User: The target is the bacterial FAD assembly factor SdhE.

Target sequence: MNTQAPEHVDDLRRRLMYQSDHRGTKEMDIILGRFARDYVPDFSAEELADYANVLQLNDVDLYNWVTGQATPPANVVTPVLRKLLDHQPFDR

Starting nanobody, numbered sequentially along the chain: QLQLVESGGGLVQAGGSMRLSCAASGSIIYALMGWHRQAPGKQRELVAAIKSDRTDYDDSVKGRFTISRDNTKNTVYLQMNSLKVEDTAVYYCARLDLLTMEAEYWGQGTQVTVSS

This is the structural model for those sequences.
């Protein structure tokens, strides 16, 4: 009578790292790939679940929000989405 | 099209302070914004950049200049303290491409002249 266990955190982390680099456009691969390399290795299980939901958002919307061409609705902004929106290239 | 309008420049004595403002025609809350300057006969150079709460500065201005923003006014500021004659330049506000750090939009510029 066991329910299916959630995806193991290590498998989820690997999947999200892969998905971040394979969005299908050069711009989103770079933006999300950089973010994932900086943050995903250290995400908690809660943060990984949050990021998984962020990656379900529309990439055109994400691009416009991250570049400042549009402002996300307040109710869409999760802690991990906020980290993505605040992510910047200065640490390179 | 995003429009950027700089103000606040003028003549100031060395050691003085000046605050530049850059009013944007639309939201800049998550945009990568920068201040550049161009001294006579020199290339335009990035002086300071800001995205959200993160800032970066050219070494020549660290500790003297502060970039900040007010999202409710769609405005970016450059506070310039301990000004030197070599800070004399036209100062430009820009929105920068996140991927390349190149300006996508420029303001018209505001002259800052530091006299000895």
């Amino acid at each position: 009578m066991n329910t299916q266990a959630p995806e193991h955190v290590d498998d989820l982390r690997r999947r999200l790292m892969y998905q971040s680099d394979h969005r299908g456009t050069k711009e989103m691969d770079i933006i999300l790939g950089r973010f994932a390399r900086d943050y995903v290795p250290d995400f908690s299980a809660e943060e990984l679940a949050d990021y998984a939901n962020v990656l379900q958002l529309n990439d055109v919307d994400l691009y416009n929000w991250v570049t400042g061409q549009a402002t996300p609705p307040a109710n869409v902004v999760t802690p991990v989405l906020r980290k993505l929106l605040d992510h910047q290239p200065f640490d390179r | 099209q995003l429009q950027l309008v700089e103000s606040g420049g003028g003549l100031v004595q060395a050691g003085g302070s000046m605050r530049l403002s850059c009013a944007a025609s639309g939201s800049i809350i998550y945009a990568l914004m920068g201040w550049h300057r161009q001294a006579p006969g020199k290339q335009r150079e990035l002086v300071a950049a800001i995205k959200s709460d993160r800032t970066d500065y050219d070494d020549s201005v660290k500790g003297r200049f502060t970039i900040s923003r007010d999202n409710t006014k769609n405005t970016v500021y450059l506070q310039m303290n301990s000004l030197k004659v070599e800070d004399t330049a036209v100062y430009y506000c820009a929105r920068l491409d996140l991927l390349t750090m190149e300006a996508e939009y420029w303001g018209q510029g505001t002259q800052v002249t530091v006299s000895s």

Every structure and binding outcome discussed here is computed rather than measured.

In the first trial, what does Y30T do to the binder's affinity for the target?

Reply: It lowers the predicted affinity. Tyr30, in the binder's CDR1, rests against the target's Pro72 and Leu85. The threonine variant has no reliable pose, so it is only an inference that this design misses the ring's packing. Tyr30 stays.

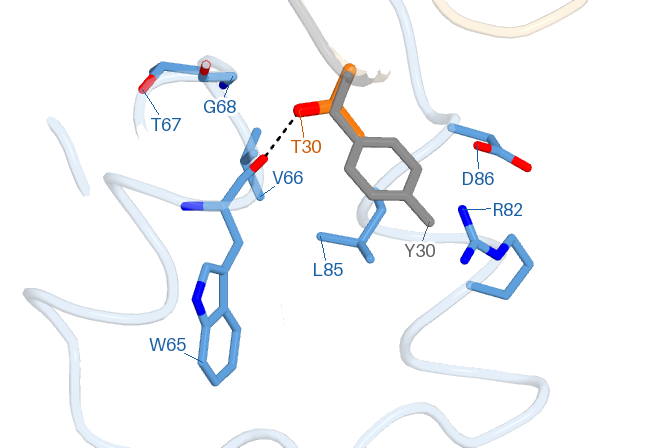
Y30T is shown near the target's Trp65, Gly68 and Leu85, with the old side chain gray, the new one orange and target residues blue. Here and below, any dashes link polar atoms that lie close in one sampled model; the text goes by what most predictions agree on, which may be fewer bonds.

User: Does a variant with I29S, S52G, M101S and A103P outperform the running best?

Reply: No, it is predicted to underperform. Beforehand, Ile29 in CDR1 grazes the target's Thr71, and Ser52 in CDR2 hydrogen-bonds to its Asp86. In CDR3, Met101 lies against the target's Pro89 and Phe90, while Ala103 has no lasting contact. The variant cannot be placed with confidence, and no single replacement can be blamed.

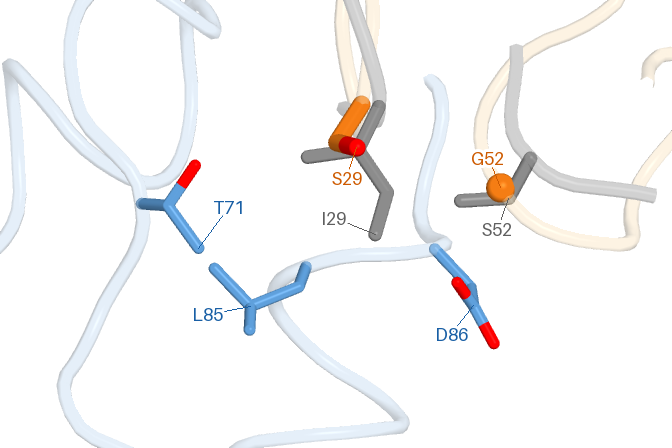
S52G and I29S are shown with the target's Thr71, Leu85 and Asp86.

User: Is the binder improved by S52G alone?

Reply: It appears not; predicted binding worsens. The binder's Ser52 both presses against and hydrogen-bonds to Asp86, on a target helix. Glycine removes the hydroxyl and makes the backbone more flexible. Either could matter, but the variant's pose is too uncertain to tell.

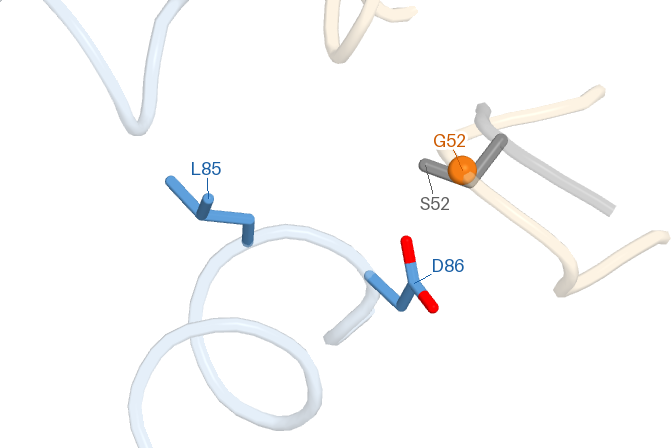
S52G is shown beside the target's Leu85 and Asp86.

User: Choose one label for R54S: beneficial, detrimental, or neutral.

Reply: Beneficial, by prediction. Arg54 in CDR2 lies against the target's Gln88 and Phe90 and forms a salt bridge with its Asp91. Serine keeps the packing and gives up the bridge, so the contacts alone do not explain the gain. Perhaps a short side chain costs less to hold still. R54S enters the running best.

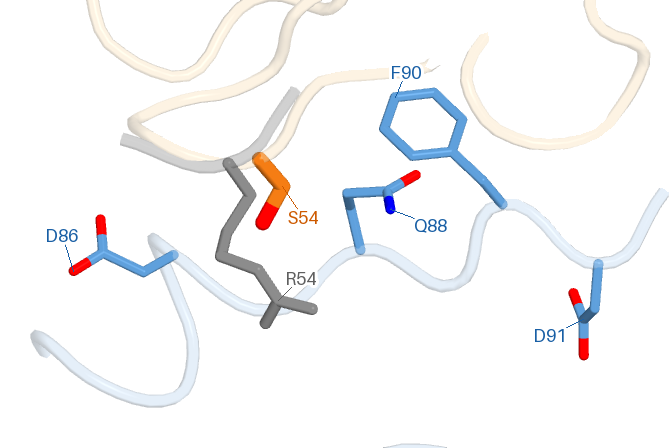
R54S is shown with the target's Gln88, Phe90 and Asp91.

User: With Ser54 in the binder, what does Y30T do to affinity?

Reply: It lowers the computed affinity. The binder's Thr30 hydrogen-bonds to the target backbone at Trp65 and Gly68, but tyrosine's packing against Pro72 and Leu85 is gone. In this setting, the new bonds apparently do not repay the lost nonpolar contact.

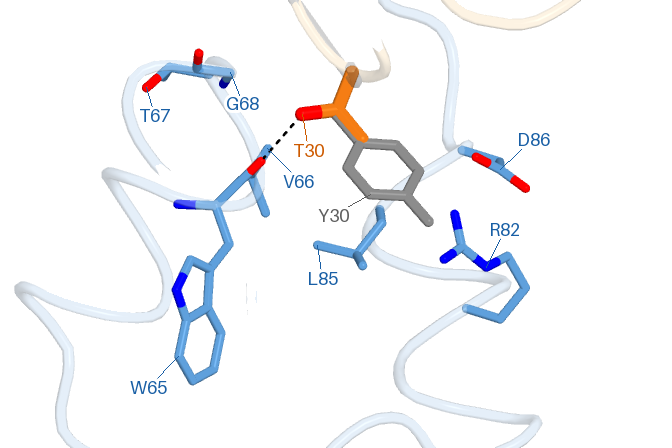
Y30T is shown among the target's Trp65, Gly68 and Leu85.

User: Does the R95Y variant outperform the running best at binding?

Reply: Yes, it is predicted to. Arg95 in CDR3 hydrogen-bonds to the backbone of the target's Gly68, whereas tyrosine bonds to that of neighboring Thr67. A stiffer, uncharged side chain may suit this spot, where a target helix gives way to a loop. R95Y is carried forward.

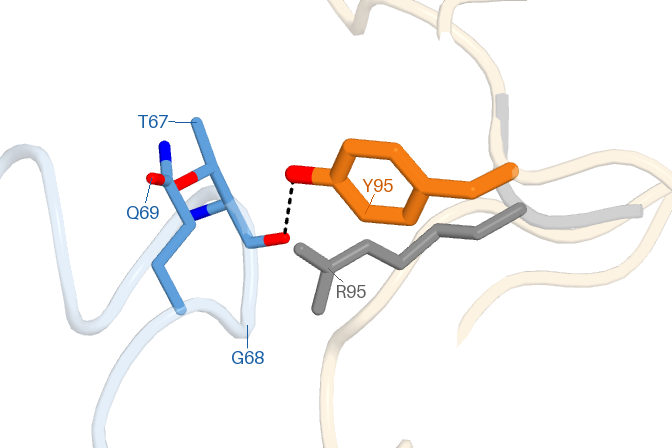
R95Y is shown beside the target's Thr67, Gly68 and Gln69.

User: Is this binder improved by I29E?

Reply: It appears so in the predictions. Ile29 in CDR1 only brushes the target's Gly68 and Thr71, and glutamate makes no persistent contact, so no new interaction accounts for the gain. A charged group may simply suit a position that buries so little against the target. I29E is kept.

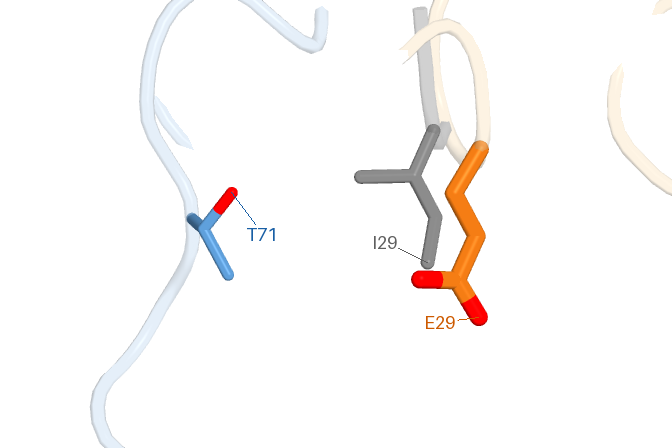
I29E is shown near the target's Thr71.

User: Is S52R beneficial, detrimental, or neutral?

Reply: Detrimental, as modelled. The binder's Arg52 trades serine's hydrogen bond to the target's Asp86 for a salt bridge and still leans on that residue. However, it brings its positive charge near the target's Arg82, and the binder's Leu98 loses contact with the target's Val66. Repulsion and extra bulk may outweigh the bridge, so Ser52 remains.

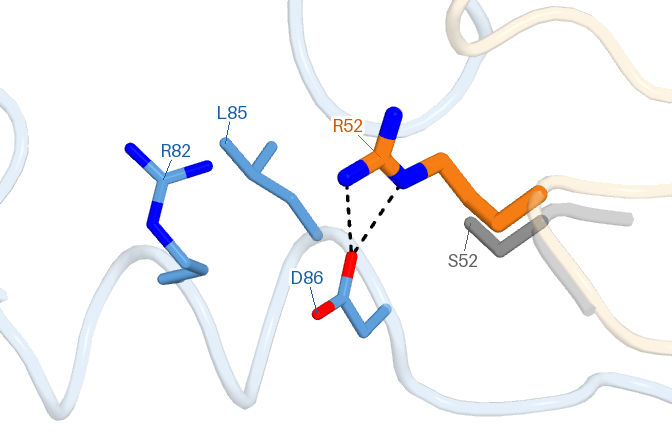
S52R is shown with the target's Arg82, Leu85 and Asp86.

User: What do E29I, Y30F, S54G and L99F together do to affinity?

Reply: They lower predicted affinity sharply. In the running best, Glu29 has no stable partner, Tyr30 meets the target's Leu85, and Ser54 its Gln88 and Phe90. Leu99 in CDR3 nestles against the target's helical Glu27, Ile30 and Ile31. No trustworthy pose emerges for the variant, and the loss cannot be divided among the replacements.

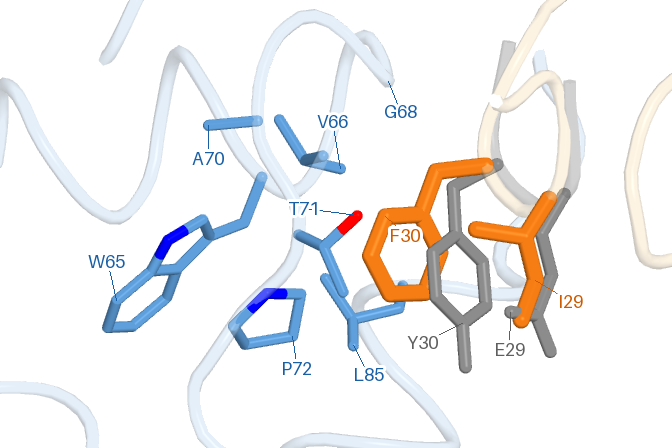
Y30F and E29I are laid onto the earlier design's pose, near the target's Thr71, Pro72 and Leu85.

User: Does the L32V variant outperform the running best?

Reply: No, it is predicted to do far worse. Leu32 in CDR1 sits against Pro89 and Phe90 in a target loop, while valine reaches only Phe90. Both side chains are hydrophobic, but valine is shorter and branches closer to the backbone, which suggests that reach and shape matter here.

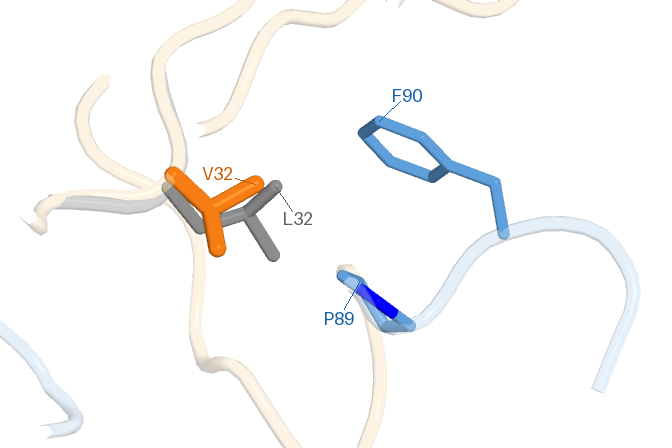
L32V is shown with the target's Pro89 and Phe90.

User: Is the binder improved by T55A?

Reply: It appears not; predicted binding hardly changes. Threonine and alanine at this CDR2 position both just skim the target's Phe90, so threonine's hydroxyl and methyl seem to add little. The running best keeps Thr55.

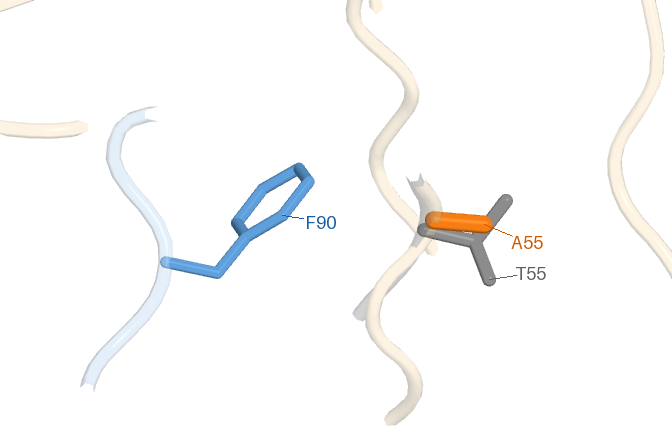
T55A is shown near the target's Phe90.

User: Choose one label for S27P: beneficial, detrimental, or neutral.

Reply: Neutral, by prediction. Ser27 in CDR1 hydrogen-bonds to the target's Thr71 in the starting design, but in the running best it only grazes Gly68 and Thr71. Proline does the same, so this edge of the interface seems to tolerate a rigid residue without a hydroxyl. Ser27 stays.

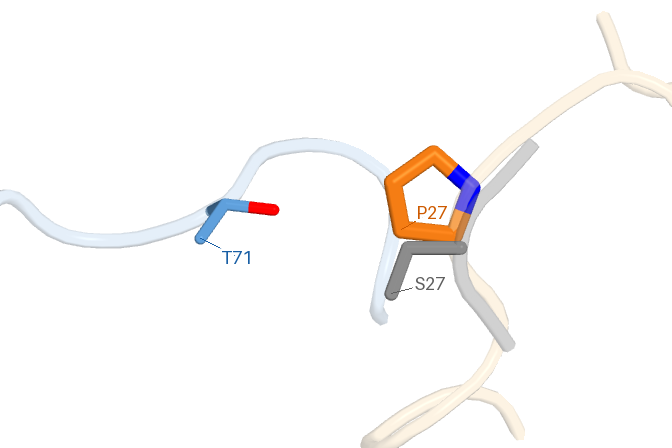
S27P is shown near the target's Thr71.

User: What does L98F do to the binder's affinity?

Reply: It lowers the expected affinity. Leu98 in CDR3 fits among the target's Ile31, Val66, Thr67 and Pro89, linking separate stretches of the chain. Phenylalanine loses Thr67 and keeps the others. Its large, flat ring probably matches this surface less well than branched leucine, which is retained.

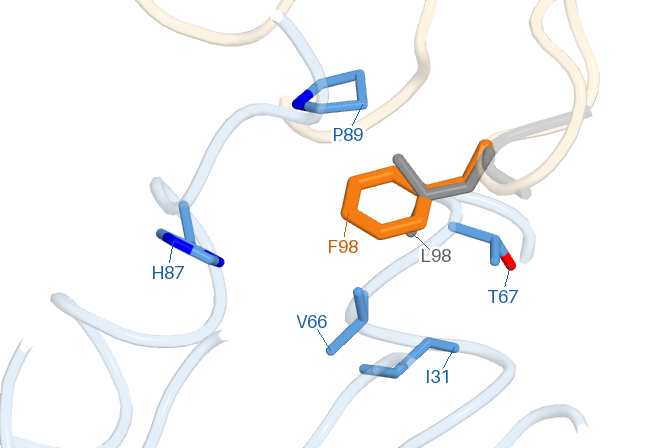
L98F is shown among the target's Ile31, Val66, Thr67 and Pro89.

User: Does a variant with A31S, L32A, Y95R and L98F outperform the running best?

Reply: No, its predicted binding is much worse, and it has no dependable pose. Ala31 in CDR1 only brushes the target's Thr67 and Gly68. The other replacements alter firmer contacts: the binder's Leu32 against the target's Pro89 and Phe90, the backbone bond made by Tyr95, and the packing around Leu98. Several losses may add up, but their shares are unknown.

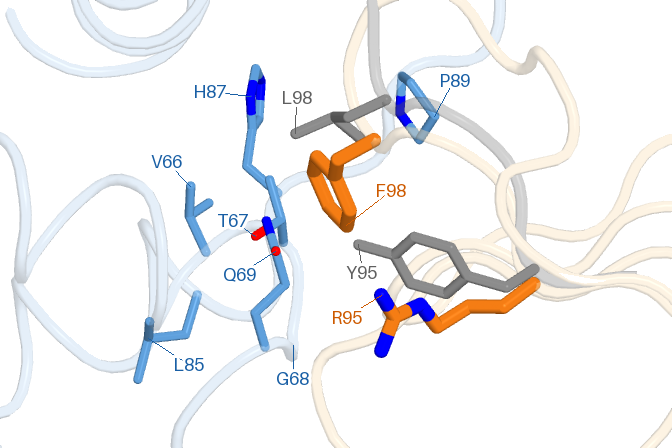
L98F and Y95R are laid onto the earlier design's pose, near the target's Val66, Thr67, Gly68 and Pro89.

User: Is this binder improved by Y95R on its own?

Reply: It appears not; computed binding worsens greatly. The hydrogen bond from the binder's position 95 moves from the target's Thr67 backbone back to Gly68, and the binder's Leu98 loses touch with the target's Val66. Tyrosine may therefore help seat CDR3 as well as make its own bond, and it stays.

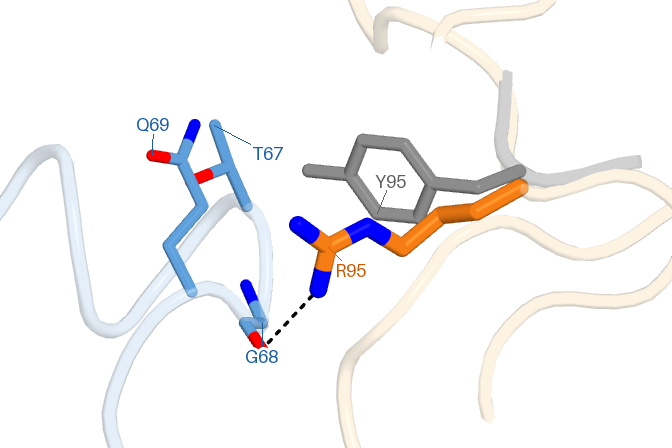
Y95R is shown beside the target's Thr67, Gly68 and Gln69.

User: Which label fits T100R: beneficial, detrimental, or neutral?

Reply: Neutral, as modelled. Neither threonine nor arginine at this CDR3 position holds a contact with the target, which probably explains why added size and charge make so little difference. The replacement is not carried forward.

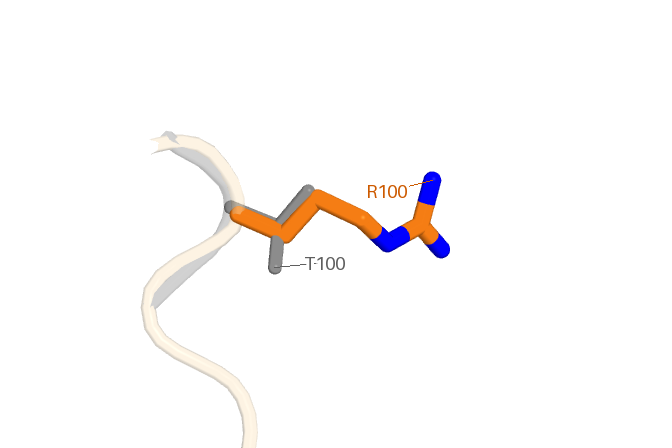
T100R is shown with no target residue close enough to be drawn.

User: What do E29D, Y30T, D53E and T100S together do to affinity?

Reply: They raise the predicted affinity, making this the running best. The binder's Asp29 gains a salt bridge with the target's Arg82, though it also sits near the like-charged Asp86. The binder's Thr30 hydrogen-bonds to the target backbone at Trp65 and Gly68 and this time preserves the packing against Leu85. Glu53 in CDR2 and Ser100 in CDR3, like their predecessors, have no steady partner, and the binder's Leu98 loses the target's Val66.

Since Y30T alone fares worse in earlier designs, its value seems to depend on the surrounding sequence. Still, no one replacement can take the credit.

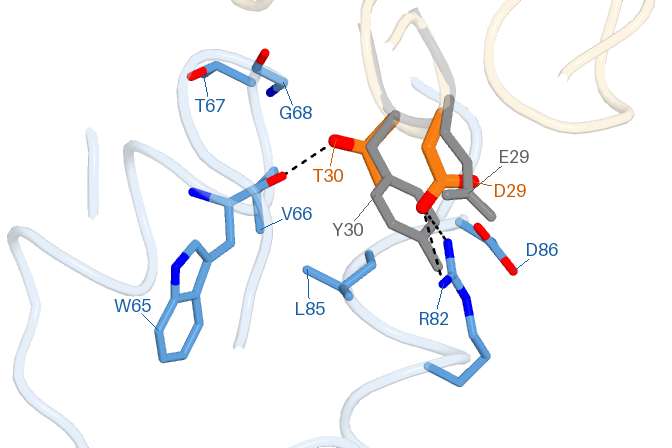
Y30T and E29D are shown with the target's Trp65, Gly68, Arg82, Leu85 and Asp86.

User: Does the T30L variant outperform the running best?

Reply: No, it is predicted to fall far behind. Leucine still meets the target's Leu85, but has no hydroxyl to bond to the backbone at Trp65 and Gly68. The binder's Asp29 also loses its bridge to the target's Arg82. Asp29 no longer sits near the target's Asp86, and the binder's Leu98 regains Val66, but these changes do not compensate. Threonine plausibly anchors CDR1 and positions its neighbor.

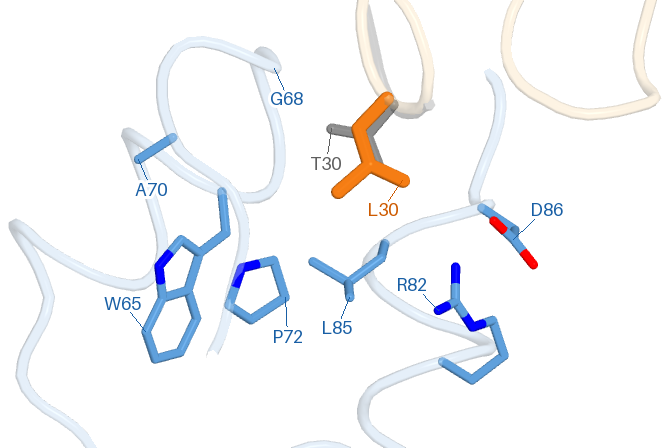
T30L is shown among the target's Trp65, Gly68, Arg82 and Leu85.

User: Which design is best overall, and what does this target want from a binder?

Reply: The best design carries I29D, Y30T, D53E, R54S, R95Y and T100S. It is predicted to bind far better than the start, with a confidently modelled interface.

Final sequence: QLQLVESGGGLVQAGGSMRLSCAASGSIDTALMGWHRQAPGKQRELVAAIKSESTDYDDSVKGRFTISRDNTKNTVYLQMNSLKVEDTAVYYCAYLDLLSMEAEYWGQGTQVTVSS

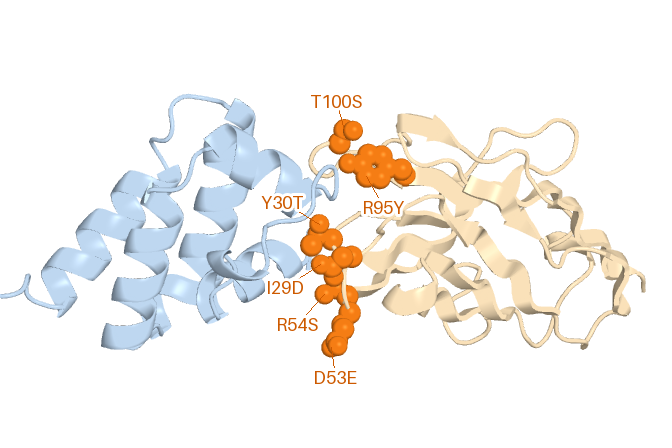
The final complex is shown with the target pale blue, the binder pale orange and the side chains that differ from the start as orange spheres.

The predictions favor well-fitted hydrophobic side chains: leucine at binder position 32 to span the target's Pro89 and Phe90, and leucine at 98 against its Ile31, Thr67 and Pro89. The binder's Ala49, Asp56 and Met101 also surround Phe90, Leu99 covers the target's Glu27, Ile30 and Ile31, and Lys51 bonds to the target backbone at Val66 and Leu85, although none of these is varied alone.

Around that packing, they favor hydroxyl-bearing binder residues: Tyr95 bonding to the target's Thr67 backbone, Ser52 to its Asp86, and compact Ser54 beside its Gln88 and Phe90. In the final sequence, they also favor Thr30 bonding to the target's Trp65 and Gly68 backbone, with acidic Asp29 facing its Arg82.

The replacements tried singly at binder positions 27, 55 and 100 matter little. The predictions disfavor shortening Leu32, putting phenylalanine at 98, swapping Thr30 for leucine, using glycine at 52, or placing arginine at 52, 54 or 95, even where it offers a salt bridge.